Client: The target is a phasin family protein from Hufsiella arboris: MAILNVSDLLNTMLGAAKESAAEKWPVMKDLATLSFKNISQNLVQIELMKLKGTITEEQSKLLIEMQKNAFKMMLLAQETVGLLIVEHTLNAALDAVRAVVNTAVGWTII

The starting design is a 66-residue minibinder: ESLESLSPEDLEEIFKNFIEEGIVAYKKYGKEAWKKFVELIEKDLGIEDEKFKELIKKAEEELFSQ

Predicted complex (target, then binder):
């Protein structure tokens, strides 16, 4: 079983994202929550694949880049916020879980 | 780096997570958002992967049958 927990990752990311997005959070909340849930699920999956020995560090980083791009696409498609706020919000969320994720996986993937 | 060396089971799980996000984009913003989402994943992965195409086709059948 993976050490990472989807709900714990999601709630931690949401807290940091809300603080970073400030007055824009209400218009970002629903899509950001969806995307952060999917990011959380994929982080747990990366840990599981690492434990099985079926994924490399480089593949893990590729999946993380895909998730970051998907987040940006989703939030920008809403046309309510610009790229700078979207990137700052994503980075705040990832910063909030960076230590627990990288420690659990054993690689610096975020 | 290519994801194609992952097992079929691992690839399916990863693609399902992405597909679920795309389905919500379609329901909220319509077919053009879905197309952009699929395009983003194919472009970033460089994937000609049959499993991904199968999952996309299945998702489209579900979306368009409602």

How does it sit?

Consultant: Its opening loop lies by the target's Gln59, Leu62 and Leu63. Its first helix runs from the target's Lys52 past Asn42 to Leu31, and its second covers Met66, Asn69 and Met73. Every structure and outcome here comes from prediction, with nothing measured in the laboratory.

Client: The first step is E1S. The binder's Glu1 touches the target's Gln59 and similarly charged Glu58.

Consultant: Predicted affinity is essentially unchanged. Ser1 only grazes the target's Leu62, so relief from repulsion may be offset by lost contact. The starting design remains the current lead.

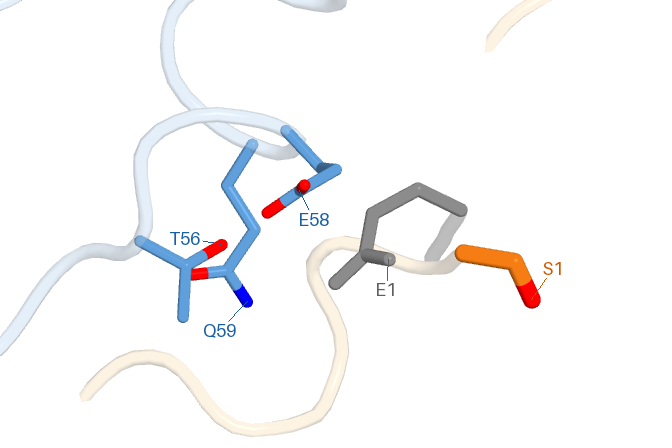
E1S near Thr56, Glu58 and Gln59, with the old side chain gray, the new one orange and target residues blue. In every panel, a dashed line is a polar contact in that particular model; some don't hold up in repeat predictions, and the text doesn't count them.

Client: What about I41W? The binder's Ile41 just brushes the target's Met66.

Consultant: It is predicted to bind about as tightly, and is not kept. Trp41 rests against Met66, but the extra bulk apparently adds little.

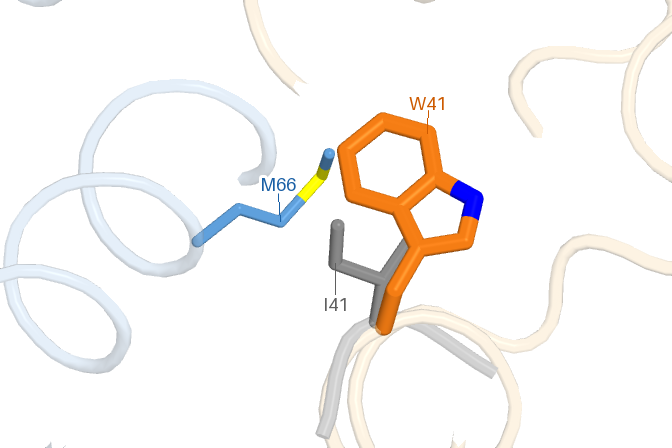
I41W beside the target's Met66.

Client: And L45S, where the binder's Leu45 lies against that same methionine?

Consultant: Predicted affinity is much higher, making this the current lead. Ser45 still touches Met66. The binder's Glu1, Phe18 and Tyr29 gain contact with the target's Leu62, Leu63 and Ala77 respectively, while some other contacts disappear. A smaller side chain may let the helices settle better, though the contacts leave the cause uncertain.

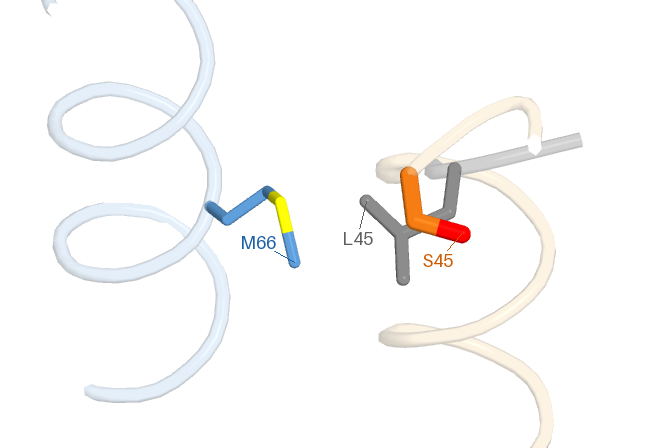
L45S beside the target's Met66.

Client: Next is D44W. The binder's Asp44 touches the target's Met66 and hydrogen-bonds to Asn69.

Consultant: This is predicted to bind far more weakly, and is dropped. Trp44 meets Leu62 and Met66, but the Asn69 bond goes, as does the binder's Ser45 contact with Met66. The large ring probably disturbs a spot suited to a short polar group.

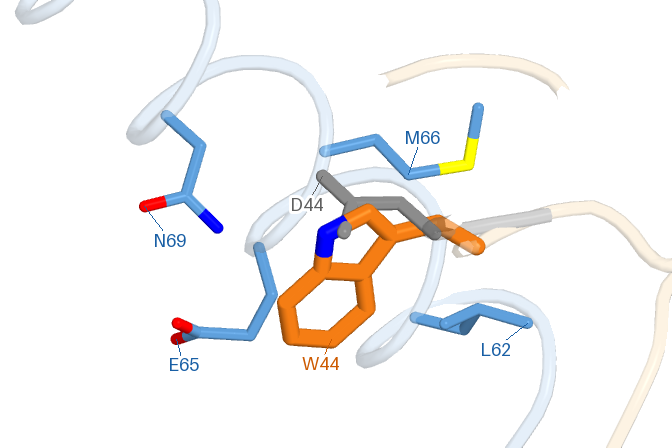
D44W with the target's Leu62, Glu65, Met66 and Asn69.

Client: How about E21H? The binder's Glu21 touches the target's Leu34 and Met74 and hydrogen-bonds to Ser35 and Asn38.

Consultant: Predicted affinity holds steady, so the current lead stays. His21 keeps the Ser35 bond and lies against Asn38, Ala70 and Met74. Neither the negative charge nor the Asn38 bond seems essential.

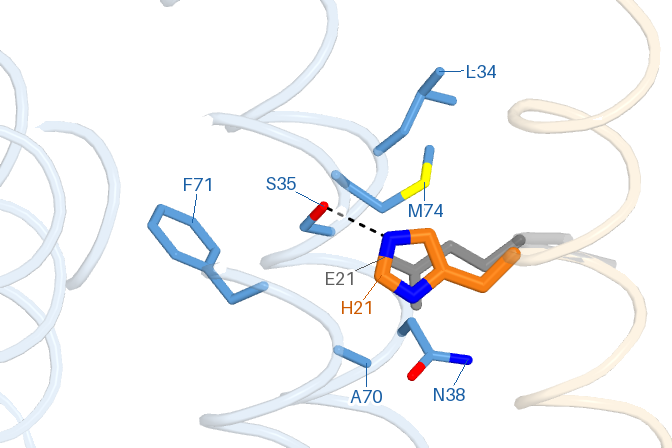
E21H with the target's Leu34, Ser35, Asn38, Ala70, Phe71 and Met74.

Client: Then L3R/E20I/F37M. The binder's Leu3 meets the target's Gln59, Leu62 and Met66, Glu20 has no consistent partner, and Phe37 covers Ala70, Met73 and Met74.

Consultant: Predicted affinity is far lower, and the set is discarded. No reliable bound arrangement emerges, so the new contacts are unknown. Putting charge on one greasy patch and removing a ring from another could both hurt, but the replacements cannot be judged separately.

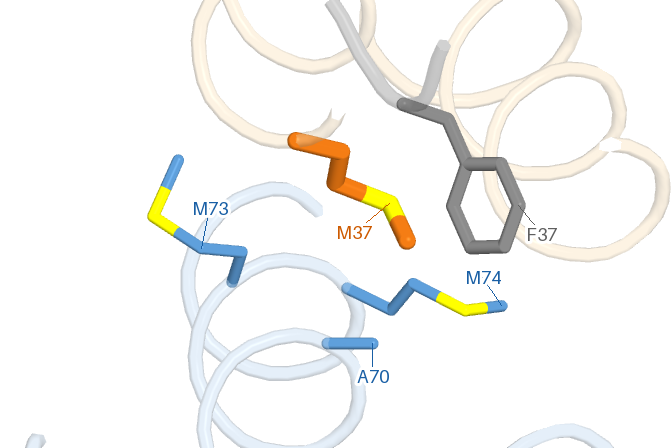
F37M with the target's Ala70, Met73 and Met74.

Client: What does L6K do? The binder's Leu6 rests on the target's Ile55 and Gln59.

Consultant: It is predicted to bind much more weakly, and is rejected. Again the binder cannot be placed with confidence. Lysine's charge is plausibly a poor match for nonpolar Ile55.

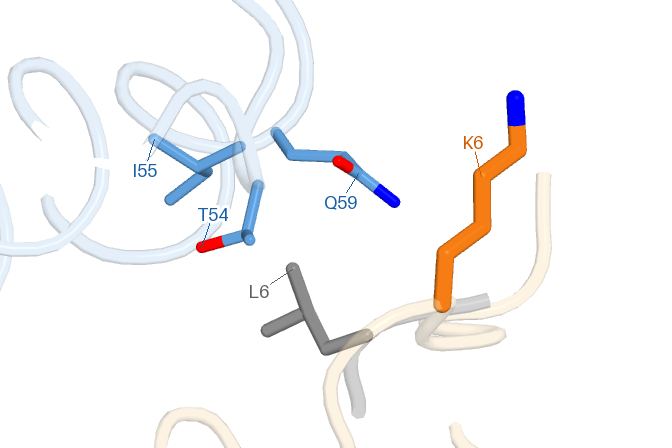
L6K laid onto the earlier design's pose, with the target's Thr54, Ile55 and Gln59.

Client: And S5M next door? The binder's Ser5 hydrogen-bonds to the target's Gln59.

Consultant: Predicted affinity is much lower, so serine stays. Met5 only skims Gln59, and the bond is gone. That small hydroxyl probably helps hold the opening loop in place.

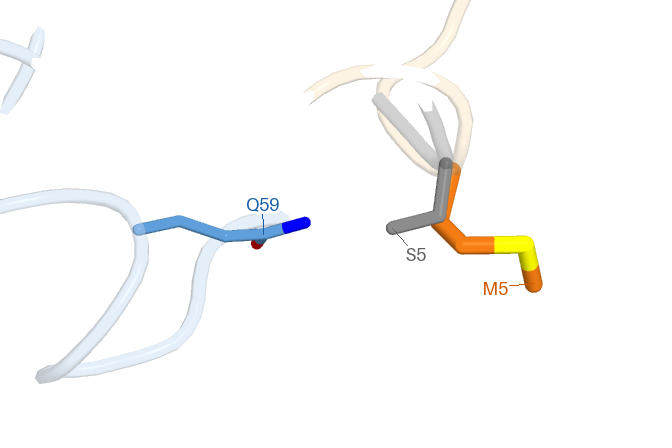
S5M beside the target's Gln59.

Client: Now D10E/K16E/D44N. The binder's Asp10 touches the target's Met49, forms a salt bridge with Lys52 and hydrogen-bonds to Thr54. Lys16 has no regular contact, and Asp44 meets Met66 and Asn69.

Consultant: The combination is predicted to bind far more weakly, and is set aside. Glu10 keeps Met49 and Thr54 but loses the salt bridge, Glu16 finds no partner, and Asn44 retains only faint contacts. Either lost polar link could matter, and this step cannot separate them.

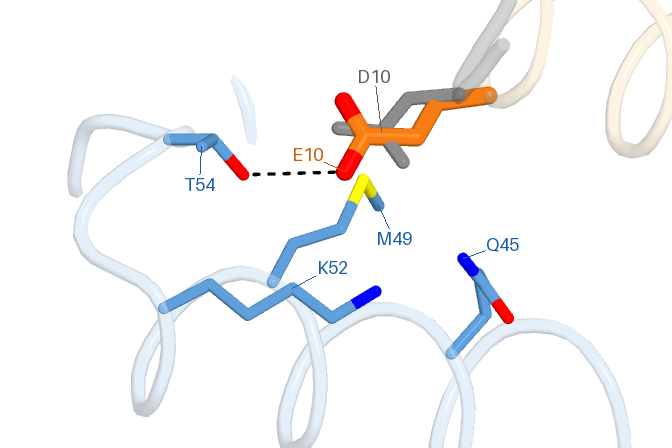
D10E with the target's Gln45, Met49, Lys52 and Thr54.

Client: What about Y29F? The binder's Tyr29 sits against the target's Leu31, Ala77 and Gln78.

Consultant: Predicted affinity is higher, and this becomes the current lead. Phe29 has the same neighbors, so contacts alone don't explain it. Tyrosine's hydroxyl has no bond to the target in the previous lead, and removing it may suit this largely nonpolar patch.

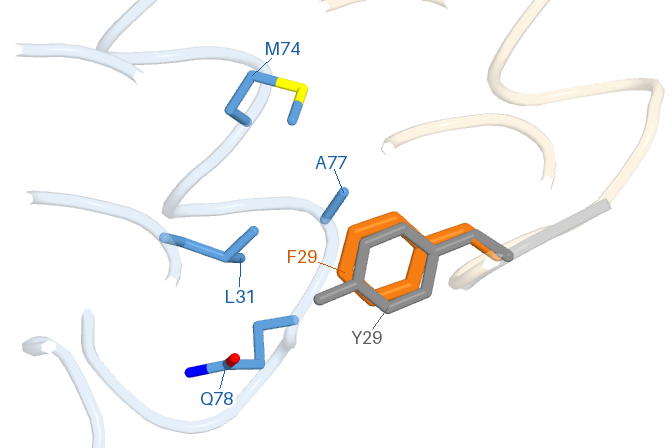
Y29F with the target's Leu31, Met74, Ala77 and Gln78.

Client: Next, N17R/F29Q/S45F. The binder's Asn17 touches the target's Gln41 and hydrogen-bonds to Asn42, Phe29 covers the patch just described, and Ser45 meets Met66.

Consultant: Predicted affinity is far lower, and none is kept. Arg17 adds bonds to Asn38 and Gln45, Gln29 bonds to the Met74 backbone but leaves Leu31, and Phe45 touches Met66. The binder's Asp10 also loses its Thr54 bond. Bulk at 45 or the missing ring at 29 may outweigh the new bonds, though neither is isolated.

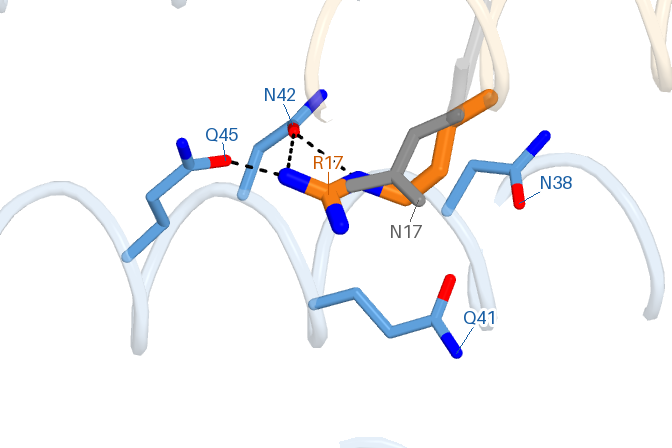
N17R with the target's Asn38, Gln41, Asn42 and Gln45.

Client: And E13R/F29Q/L40I? Besides Phe29's patch, the binder's Glu13 touches the target's Gln45, and Leu40 meets Asn69 and Met73.

Consultant: It is predicted to bind more weakly, so the current lead stands. Arg13 puts positive charge near the target's Lys52, Gln29 again bonds to Met74 but leaves Leu31, and Ile40 keeps only Met73. Repulsion and reduced nonpolar contact are both plausible causes.

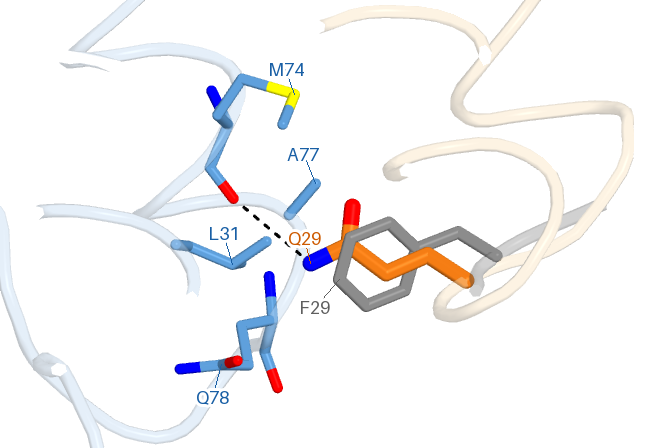
F29Q with the target's Leu31, Met74, Ala77 and Gln78.

Client: What about D44N alone, at the binder's contact with the target's Met66 and Asn69?

Consultant: Predicted affinity is lower, so aspartate stays. Asn44 preserves both the contact and the hydrogen bond, leaving no visible explanation. A charged carboxylate may simply accept that bond more strongly.

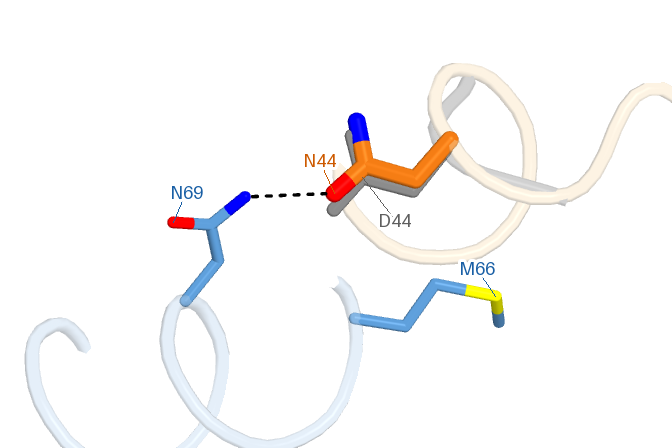
D44N with the target's Met66 and Asn69.

Client: Then E21L. The binder's Glu21 still touches the target's Leu34 and Met74 and bonds to Ser35 and Asn38.

Consultant: This is predicted to bind more tightly, and takes over as the current lead. Leu21 gives up both bonds and nestles against Asn38 and Met74, while the binder's Asn17 gains a backbone hydrogen bond with Asn38. Since histidine is neutral in effect here, the benefit probably comes from a nonpolar side chain beside methionine, beyond merely removing charge.

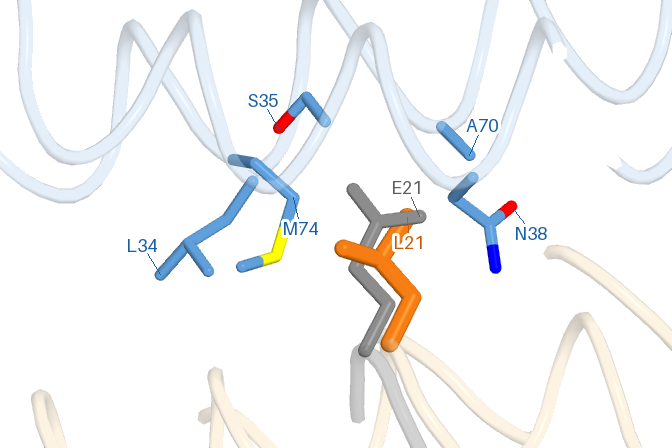
E21L with the target's Leu34, Ser35, Asn38, Ala70 and Met74.

Client: How does E1Q fare? The binder's Glu1 now touches the target's Glu58 and Leu62.

Consultant: Predicted affinity hardly moves, and glutamate is retained. Gln1 hydrogen-bonds to Glu58 but leaves Leu62. As with serine, this chain end seems to matter little.

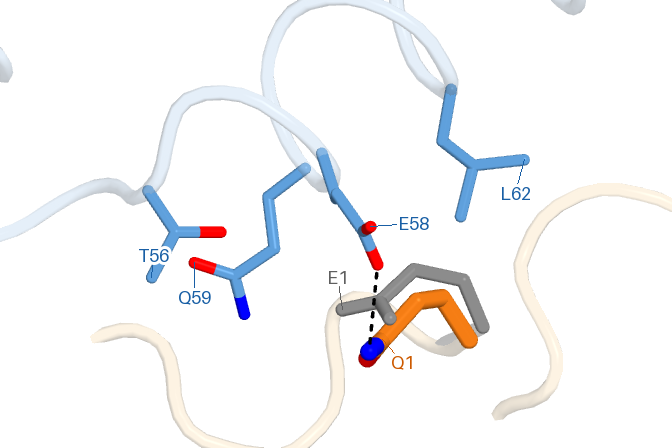
E1Q with the target's Thr56, Glu58, Gln59 and Leu62.

Client: And P8M/L40E/I47V? The binder's Leu40 is the one that meets Asn69 and Met73 on the target; Pro8 and Ile47 have no lasting contact.

Consultant: Predicted affinity is higher, and all three are carried forward. Glu40 touches Met73, while Met8 and Val47 stay clear of the target. No new contact explains the gain. It may involve the binder's own shape, and no single replacement can take the credit.

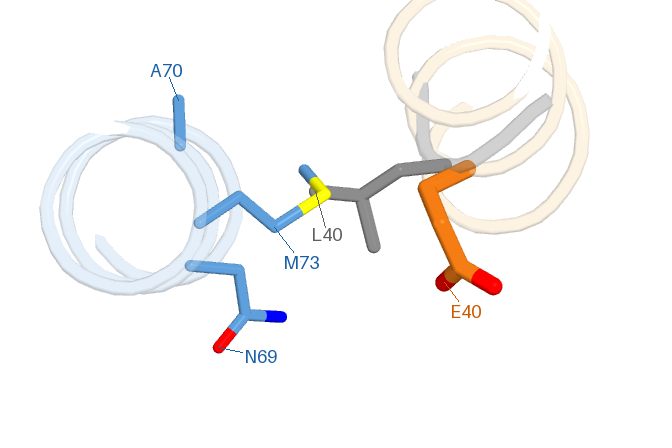
L40E with the target's Asn69, Ala70 and Met73.

Client: Which design is best overall?

Consultant: That one, carrying P8M/E21L/Y29F/L40E/L45S/I47V. Its modelled interface is confident, and it is predicted to bind far more tightly than the start: ESLESLSMEDLEEIFKNFIELGIVAYKKFGKEAWKKFVEEIEKDSGVEDEKFKELIKKAEEELFSQ

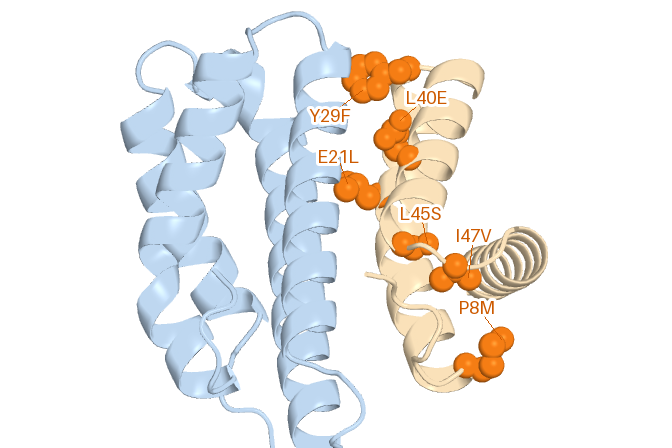
The final complex, with the target pale blue, the binder pale orange and side chains that differ from the start as orange spheres.

Client: So what does this target want from a binder?

Consultant: The predictions favor nonpolar cover along its methionine-rich face: leucine at binder position 21 against Met74, phenylalanine at 29 by Leu31 and Ala77, and leucine at 6 against Ile55. The binder's Leu3, Ile14, Phe18 and Phe37 complete that cover, though none is tested alone. Position 45 does better with small serine than with leucine.

They also favor short polar anchors: binder Ser5 to the target's Gln59, Asp44 to Asn69 and, less certainly, Asp10 to Lys52. Positions 1 and 41 tolerate the replacements tried. They disfavor lysine at 6, methionine at 5, tryptophan or asparagine at 44 and, judging only from combined replacements, glutamine at 29 or positive charge near Lys52. Extra hydrogen bonds alone do not ensure higher predicted affinity.